# Replacements in a minibinder against a glyoxalase-like protein

The target is a glyoxalase-like domain-containing protein from *Alcanivorax hongdengensis*.

Target sequence: MTMTDPAPGAVIFASDPARLASFYADLLTLTTVYREADKVVLSGEGLAITVLALPPSVAQNLTFASPPRRRDRLPMKLILPVASLALARERAPLLGGGMDPASSEWQAGNFRACDGFDPEGNVVQFREPLGKMP

Starting minibinder: SLSEEEKQEYLQDAIIALYGIIHAAGYDYLKMKKKEFLEVLRPAVRELVRDYGSPLSEEELYQMAKEFFEKHEFPNQ

Backbone model:
Amino acid sequence: MTMTDPAPGAVIFASDPARLASFYADLLTLTTVYREADKVVLSGEGLAITVLALPPSVAQNLTFASPPRRRDRLPMKLILPVASLALARERAPLLGGGMDPASSEWQAGNFRACDGFDPEGNVVQFREPLGKMP
Amino acid sequence: SLSEEEKQEYLQDAIIALYGIIHAAGYDYLKMKKKEFLEVLRPAVRELVRDYGSPLSEEELYQMAKEFFEKHEFPNQ
């Protein structure tokens, strides 16, 4: 890994930081660069994600279905790159999250996009980079 | 308008968002005592409703959140 500079990223607050961090590390191919019970930091190509624990007494009272209900009532959505929407759609459910059907994909400029969610229901727009515009 | 079930689902999302707001304000919420936390709760709810939007009024959300936190043990006393 040749990049050591700070990268843009997100801070995500989690009931189960280890599980949530594993989802993003696997799906986005990120390296764990810091790991403690209350904090995991992931780093990759131009991206950093910090997962912070909620207090345990709070976390134990937040219940997640399988698959979880989406947290789509808040006006924020992460936008994260994946190498392939098709591969992410295949893997995300295995990791506790999910993606919308391929019929929901849309394309803009130099990327194709589809929404999905992580194991705690946080909404994510996944983007696959495209080559030159048609 | 939300059903009662939808309000409880929103509350769970809002509780997490409130920790984000409190963290961004510089507080270490894992170490806060209950009194300290409740003192910042209403300002945090106000910020959530005002700046991020909420299907619940500030007062309704504050009362629901306060009830949630008053029923829970804080990690430190």

All structures and binding changes here are computed, and none is confirmed by measurement.

## Trial 1: binder positions 9 and 12

The modeled complex suggests that aspartates in place of Glu9 and Gln12 greatly tighten binding relative to the starting design. On helix 1, Asp9 keeps the salt bridges to the target's Arg69 and Arg73, and Asp12 still lies against its Leu62. The binder's unchanged Asp13 gains packing and a backbone hydrogen bond at target Arg73. Short acids may seat this helix better against the arginine-rich loop, though neither replacement is tested alone. This design becomes the reference, the best so far, on which further trials build.

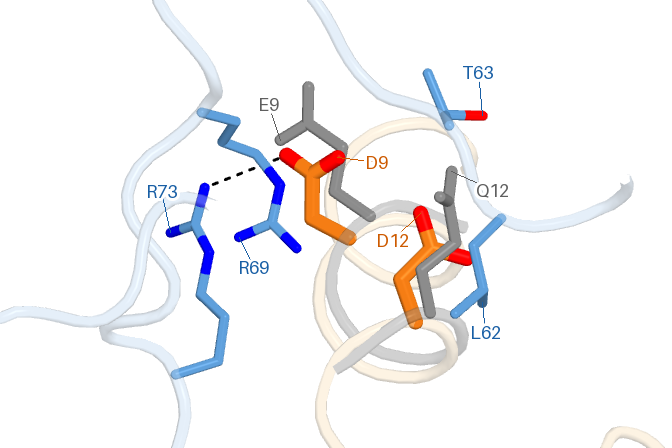
Aspartates in place of Glu9 and Gln12 near target Leu62, Thr63, Arg69 and Arg73, with old side chains gray, new ones orange and target residues blue. These views use one predicted model apiece and draw its polar contacts as dashes; the text counts only contacts that most of the models share.

## Trial 2: binder position 14

On this prediction, phenylalanine in place of Ala14 would make binding weaker. The alanine has no lasting target contact, and the ring only grazes the target's Leu74, while the binder's His72 comes off target Ser57. The added bulk seems to buy little, and the reference stands.

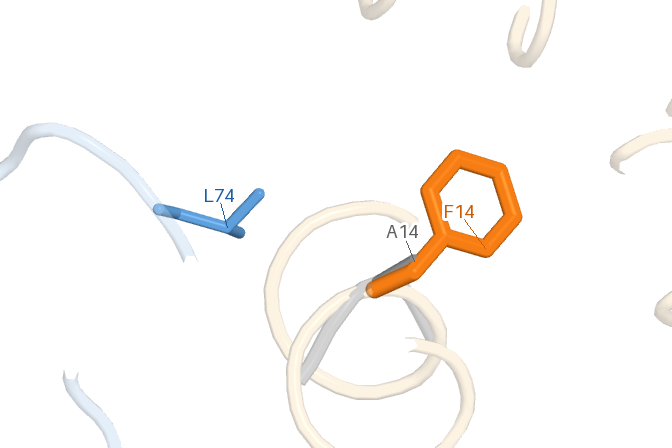
Phenylalanine in place of Ala14, with target Leu74.

## Trial 3: binder position 73

There is reason to expect that methionine in place of Glu73 makes binding much weaker. This loop glutamate hydrogen-bonds through its backbone to the target's Ser57, and the variant cannot be placed reliably on the target. Methionine offers the same backbone, so the contacts do not explain the loss. Glu73 stays.

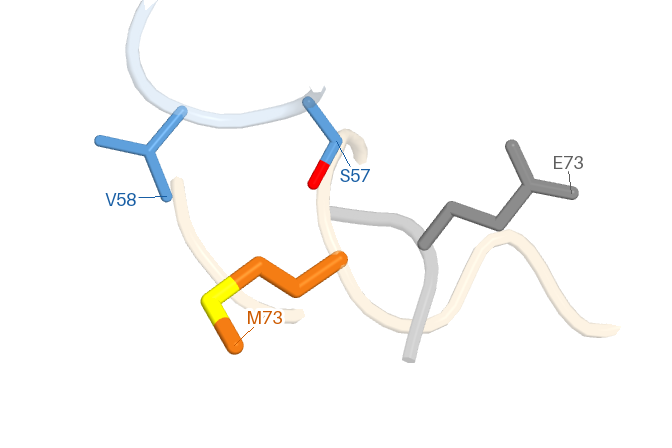
Methionine in place of Glu73, with target Ser57 and Val58.

## Trial 4: binder positions 10, 19 and 68

Modeling suggests that isoleucine in place of Tyr10, arginine in place of Tyr19 and leucine in place of Phe68 loosen binding sharply. In the reference, Tyr10 rests on the target's Leu74, Tyr19 on its Leu54, Pro55 and Val58, and Phe68 on its Val58 and Asn61. No dependable complex emerges without these rings. Removing aromatic surface and bringing charge to a nonpolar patch are plausible causes, and the set is dropped.

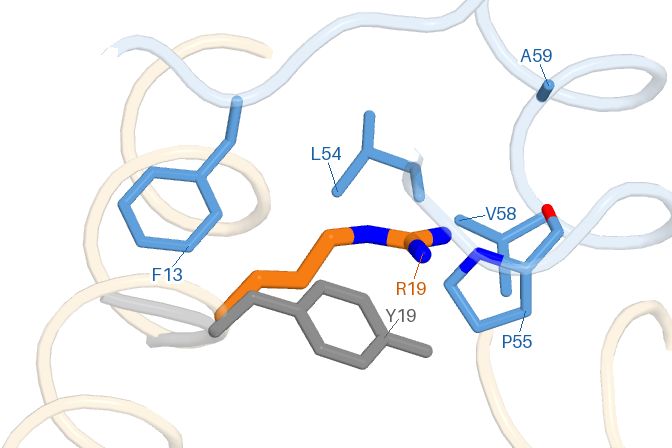
Arginine in place of Tyr19, laid onto the earlier design's pose, near target Leu54, Pro55 and Val58.

## Trial 5: binder positions 15 and 72

With phenylalanine in place of Ile15 and asparagine in place of His72, predicted binding is weaker. Phe15 loses the isoleucine's contact with the target's Leu62, and Asn72 trades packing on target Ser57 for a hydrogen bond to Asn61. That bond apparently fails to repay the lost packing, so neither is kept.

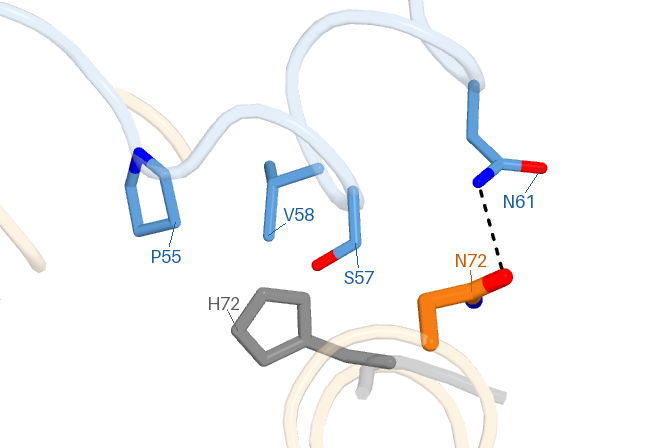
Asparagine in place of His72, near target Ser57, Val58 and Asn61.

## Trial 6: binder positions 12, 17 and 73

We can expect asparagine in place of Asp12, threonine in place of Ala17 and tyrosine in place of Glu73 to make binding much weaker. The original residues meet the target at Leu62, Leu74 (only lightly) and Ser57, respectively. The variant's position on the target is too uncertain to trace the loss to any one replacement, and the reference holds.

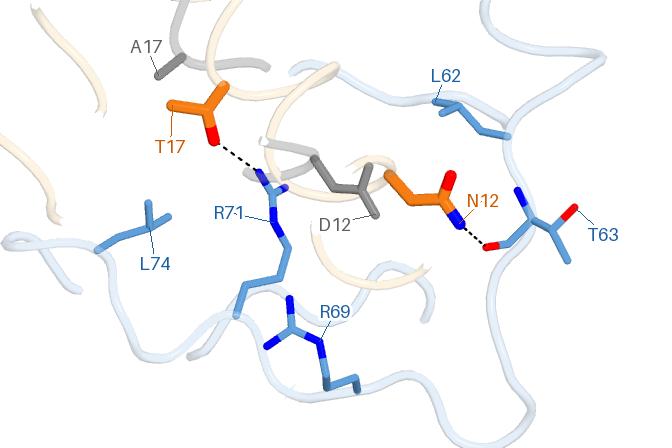
Asparagine in place of Asp12 and threonine in place of Ala17, near target Leu62, Arg69, Arg71 and Leu74.

## Trial 7: binder positions 38, 52 and 69

The modeled complex suggests that phenylalanine in place of Leu38, with leucines in place of Tyr52 and Phe69, tightens binding. On helix 2, position 38 has no persistent target contact either way, and position 52 goes from packing on the target's Met76 to brushing Pro75. On helix 3, position 69 still only skims target Val58. Direct contacts hardly explain the gain, which may come from repacking within the binder. All three enter the reference.

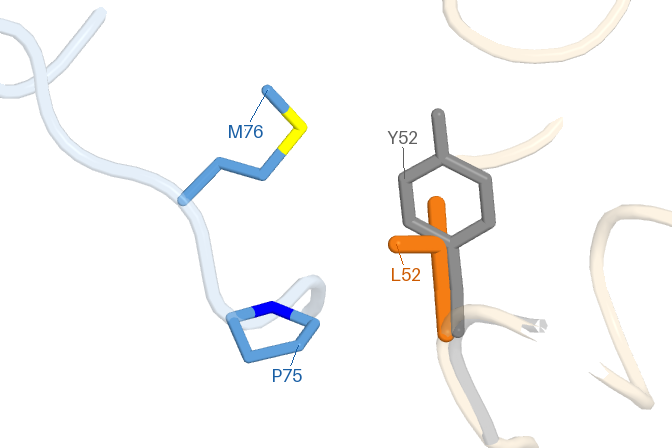
Leucine in place of Tyr52, with target Pro75 and Met76.

## Trial 8: binder position 72

On this prediction, valine in place of His72 would make binding stronger. The histidine hydrogen-bonds to the target's Asn61 and, through its backbone, to Ser57. Valine instead packs against target Ser57 and Val58, and the binder's Glu73 takes over the backbone bond to Ser57. A compact, branched hydrophobe appears to fit this short target helix better than a polar ring. Val72 is carried forward.

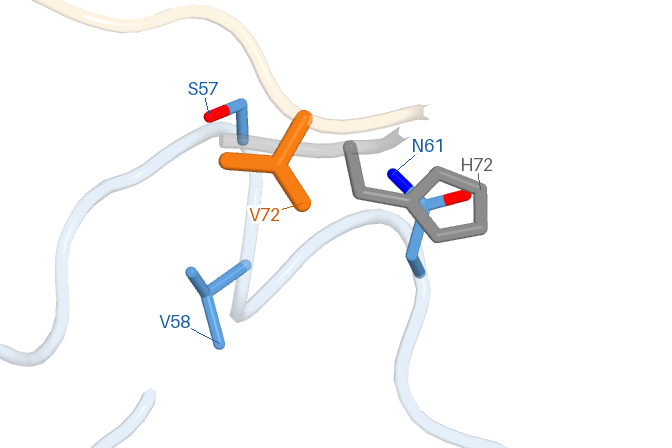
Valine in place of His72, with target Ser57, Val58 and Asn61.

## Trial 9: binder positions 13, 48 and 72

There is reason to expect that glutamate in place of Asp13, glutamine in place of Leu48 and alanine in place of Val72 make binding far weaker. Glu13 keeps the salt bridge to the target's Arg69 but loses the hydrogen bonds to its backbone at Asp72 and Arg73, and the binder's Asp9 lets go of Arg69. Gln48 loses a faint contact with target Leu74, while Ala72 packs on target Val58 and Asn61. The longer acid may disrupt the loop network, although it is not isolated here. None is kept.

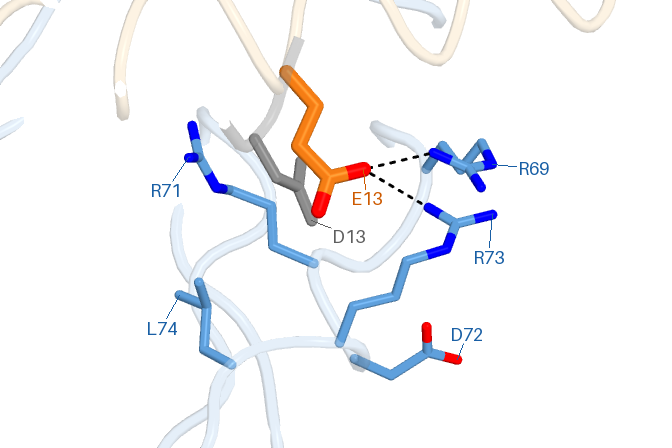
Glutamate in place of Asp13, beside the target loop residues Arg69, Arg71, Asp72, Arg73 and Leu74.

## Trial 10: binder positions 12 and 13

The model suggests that tyrosine in place of Asp12 and asparagine in place of Asp13 loosen binding greatly. Asp12 in the current reference hydrogen-bonds to the side chain and backbone of the target's Thr63, where tyrosine merely packs. Asn13 contacts only target Arg71, giving up the Arg69 salt bridge and the bonds to the loop backbone. Losing both charges beside these arginines is probably costly, and both aspartates stay.

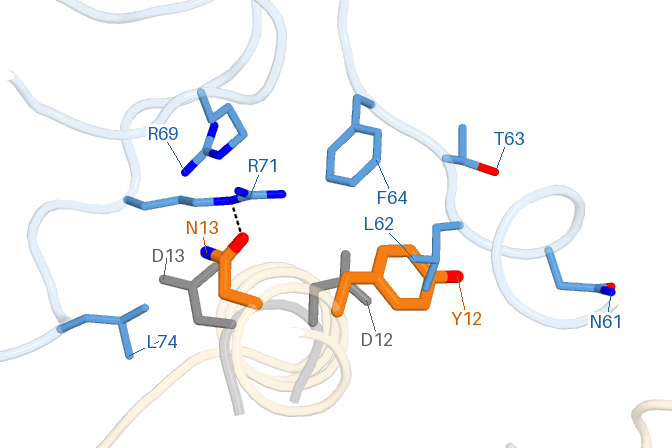
Tyrosine in place of Asp12 and asparagine in place of Asp13, near target Leu62, Thr63, Arg69 and Arg71.

## Trial 11: binder position 16

With leucine in place of Ile16, predicted binding is much weaker. Isoleucine packs on the target's Leu62 and Arg71, whereas leucine leaves Arg71 and reaches Ala14, Leu54 and Phe64. Meanwhile, the binder's Asp9 loses its salt bridge to target Arg73, and Tyr10 comes off target Leu74. The different branching may shift helix 1 at the expense of its loop contacts. Ile16 stays.

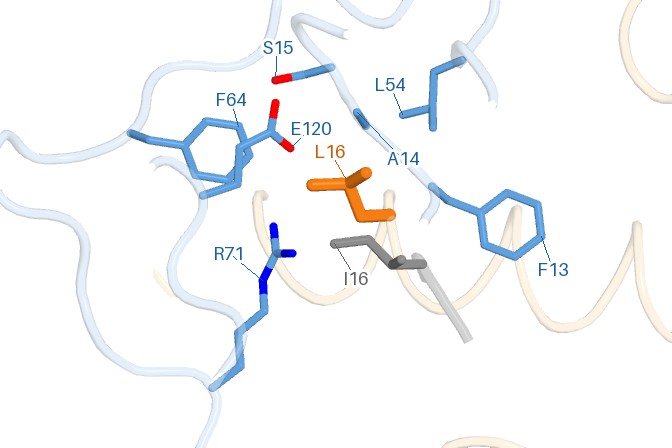
Leucine in place of Ile16, near target Ala14, Leu54, Phe64 and Arg71.

## Trial 12: binder positions 12, 48 and 73

We can expect glutamate in place of Asp12, tyrosine in place of Leu48 and serine in place of Glu73 to make binding weaker. Glu12 preserves the bonds to the target's Thr63, and Ser73 the backbone bond to its Ser57, while Tyr48 finds no lasting contact. Elsewhere, the binder's Tyr10 leaves target Leu74 and Asp13 loses its bond to the target's Asp72 backbone. The cause is unclear, and the reference stands.

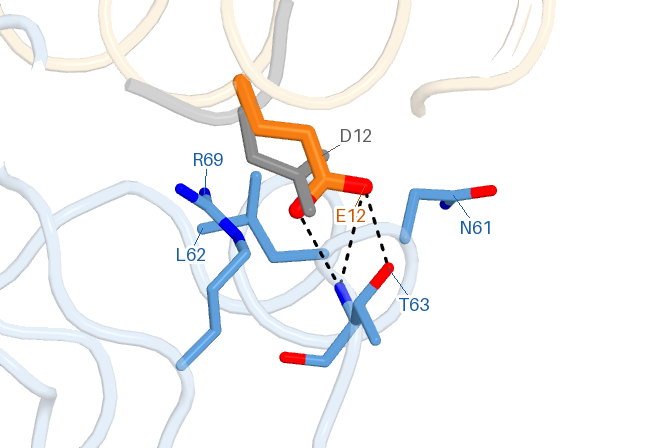
Glutamate in place of Asp12, near target Leu62, Thr63 and Arg69.

## Trial 13: binder positions 9, 30 and 72

The modeled complex suggests that glutamates in place of Asp9 and Leu30, with histidine in place of Val72, loosen binding substantially. Glu9 keeps the salt bridge to the target's Arg73 but not to Arg69. Glu30 exchanges packing on target Asp38 and Pro55 for a like charge near Asp38, and His72 returns to target Asn61, undoing trial 8. Each could contribute, and all are discarded.

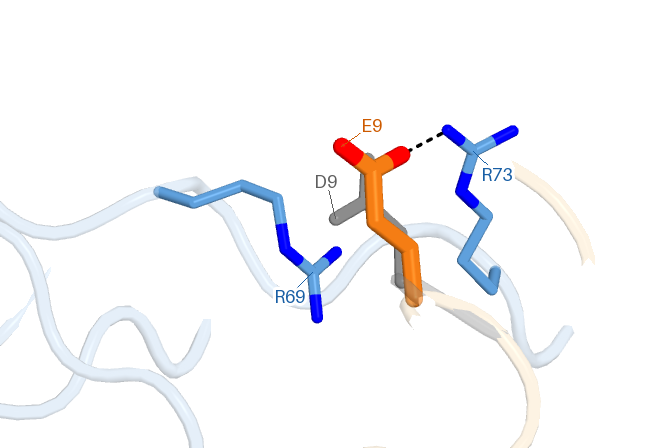
Glutamate in place of Asp9, with target Arg69 and Arg73.

## Trial 14: binder position 30

On this prediction, glutamate in place of Leu30 would by itself make binding much weaker. This loop position again loses its packing on the target's Asp38 and Pro55 and sets a carboxylate beside Asp38. Repulsion and lost nonpolar contact are the likely causes, and could account for much of trial 13. Leu30 remains.

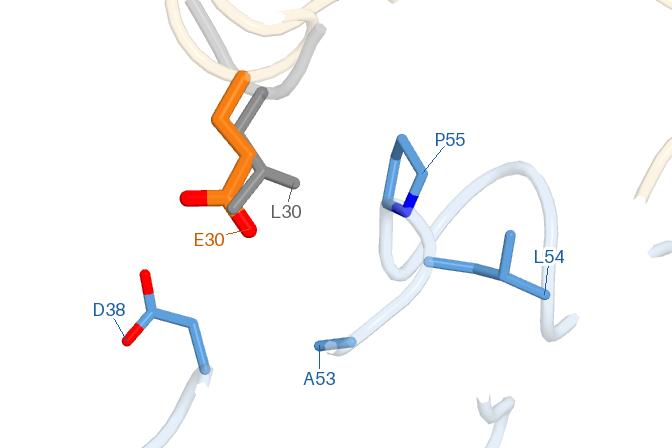
Glutamate in place of Leu30, near target Asp38 and Pro55.

## Trial 15: binder positions 10, 29 and 30

There is reason to expect that arginine in place of Tyr10, valine in place of Tyr29 and lysine in place of Leu30 make binding far weaker. The replacements remove side chains that cover the target's Arg73 and Leu74 on one side and its Phe13 and Pro55 on the other. No trustworthy pose results, so we cannot tell whether lysine could pair with target Asp38. The reference is unchanged.

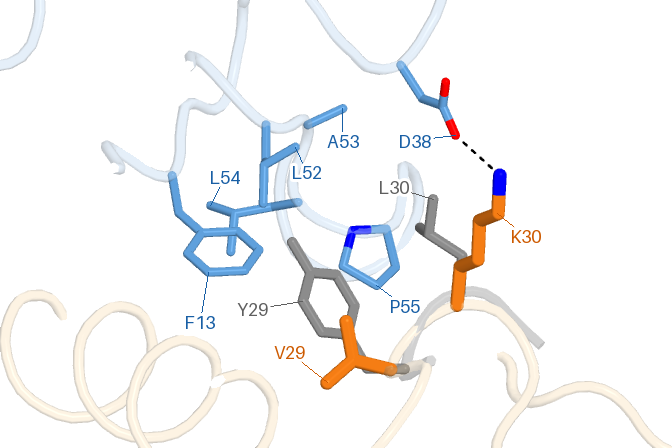
Valine in place of Tyr29 and lysine in place of Leu30, near target Phe13, Asp38, Ala53 and Pro55.

## Trial 16: binder positions 12 and 71

Modeling suggests that leucine in place of Asp12 and glutamine in place of Lys71 loosen binding. Leu12 packs on the target's Leu62, Phe64 and Arg71, but its side chain cannot hydrogen-bond to Thr63. Gln71 loses the lysine's marginal contact with target Asn61. The new packing seems a poor trade for the polar anchor, and neither is adopted.

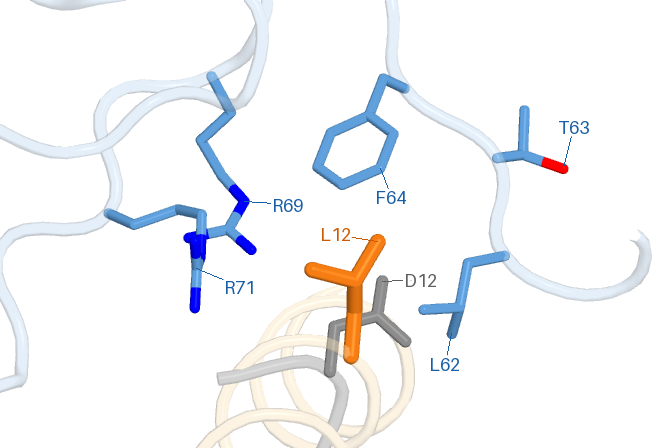
Leucine in place of Asp12, near target Leu62, Thr63, Phe64 and Arg71.

## Trial 17: binder position 10

With tryptophan in place of Tyr10, predicted binding is much weaker. Tyrosine lies on the target's Arg73 and Leu74, but tryptophan holds only Arg73. The binder's Asp9 also loses its Arg73 salt bridge, and Asp13 its bonds to the target loop's backbone. The larger ring presumably unsettles these neighbors, so Tyr10 stays.

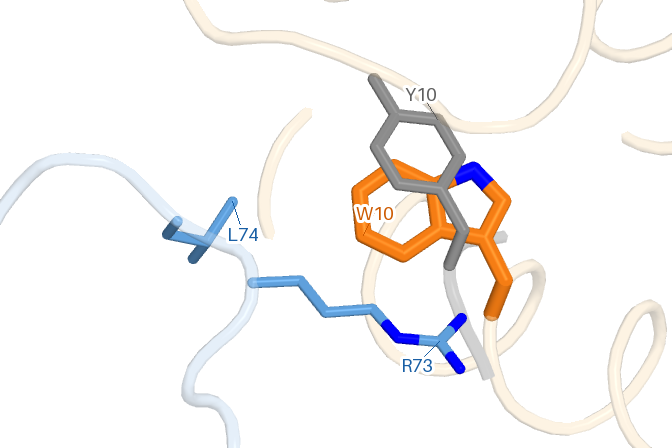
Tryptophan in place of Tyr10, with target Arg73 and Leu74.

## Trial 18: binder positions 12, 23 and 73

We can expect glutamate in place of Asp12, asparagine in place of His23 and leucine in place of Glu73 to leave binding about the same. Glu12 keeps the bonds to the target's Thr63 and adds a salt bridge to Arg69. Asn23 retains target Phe13 but loses Leu52, and Leu73 swaps the backbone bond to target Ser57 for packing on Pro55 and Val58. Gains and losses may cancel, and position 73 apparently need not always be acidic. The reference is retained.

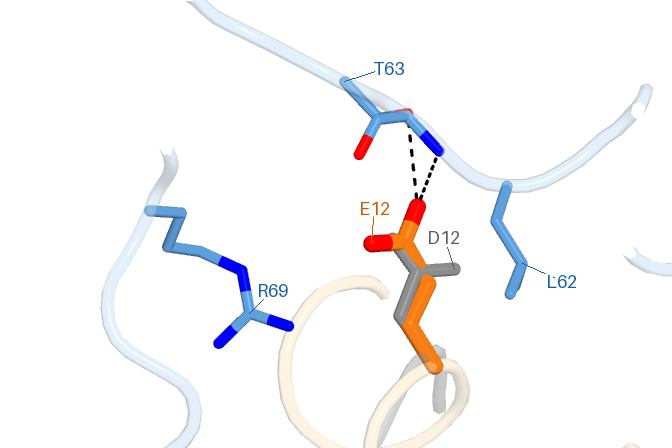
Glutamate in place of Asp12, with target Leu62, Thr63 and Arg69.

## Trial 19: binder position 29

The modeled complex suggests that valine in place of Tyr29 greatly loosens binding. This loop tyrosine spans the target's Phe13, Ala53, Leu54 and Pro55 and hydrogen-bonds to the Ala53 backbone. Valine touches only Phe13, probably because it lacks the reach, and it has no hydroxyl to offer. Tyr29 stays.

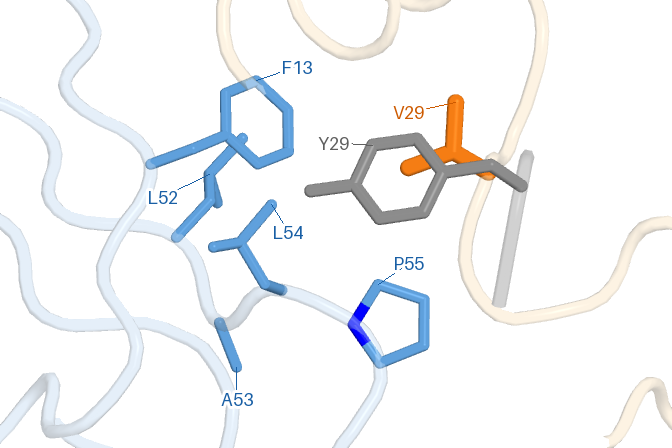
Valine in place of Tyr29, near target Phe13, Ala53, Leu54 and Pro55.

## The final design and what the target favors

The best design is the reference from trial 8, with Asp9, Asp12, Phe38, Leu52, Leu69 and Val72. It has a confidently modeled interface and is predicted to bind far more strongly than the start.

Final sequence: SLSEEEKQDYLDDAIIALYGIIHAAGYDYLKMKKKEFFEVLRPAVRELVRDLGSPLSEEELYQMAKEFLEKVEFPNQ

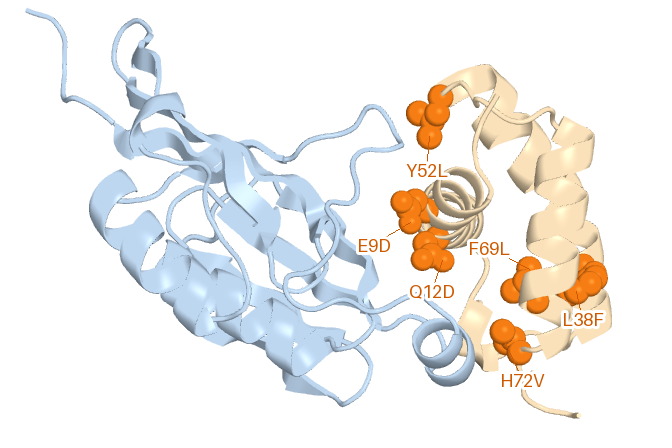
The whole final complex, with the target pale blue, the binder pale orange and side chains that differ from the start as orange spheres.

The predictions favor short acids on helix 1: Asp9 pairing with the target's Arg69 and Arg73, and Asp13 engaging Arg69 and the loop backbone. Position 12 appears to want an acid that hydrogen-bonds to target Thr63, with glutamate tolerated in one combination. Beside them, the binder's Tyr10 and Ile16 seem to depend on exact shape, since even tryptophan and leucine, respectively, are strongly disfavored.

Around the target's Phe13 and the stretch from Leu52 to Leu62, the predictions mainly favor nonpolar packing. The binder's Tyr29 supplies both a ring and a hydrogen bond, Leu30 covers target Pro55, and a compact valine suits position 72. Its Ile15, Tyr19, His23 and Phe68 complete this surface, though none is tested alone.

The models argue against an acid facing target Asp38, a short side chain at binder position 29, a bulky ring at 14 and, for unclear reasons, methionine at 73. They also caution against gaining nonpolar contacts at the cost of the polar network on the target's arginine-rich loop.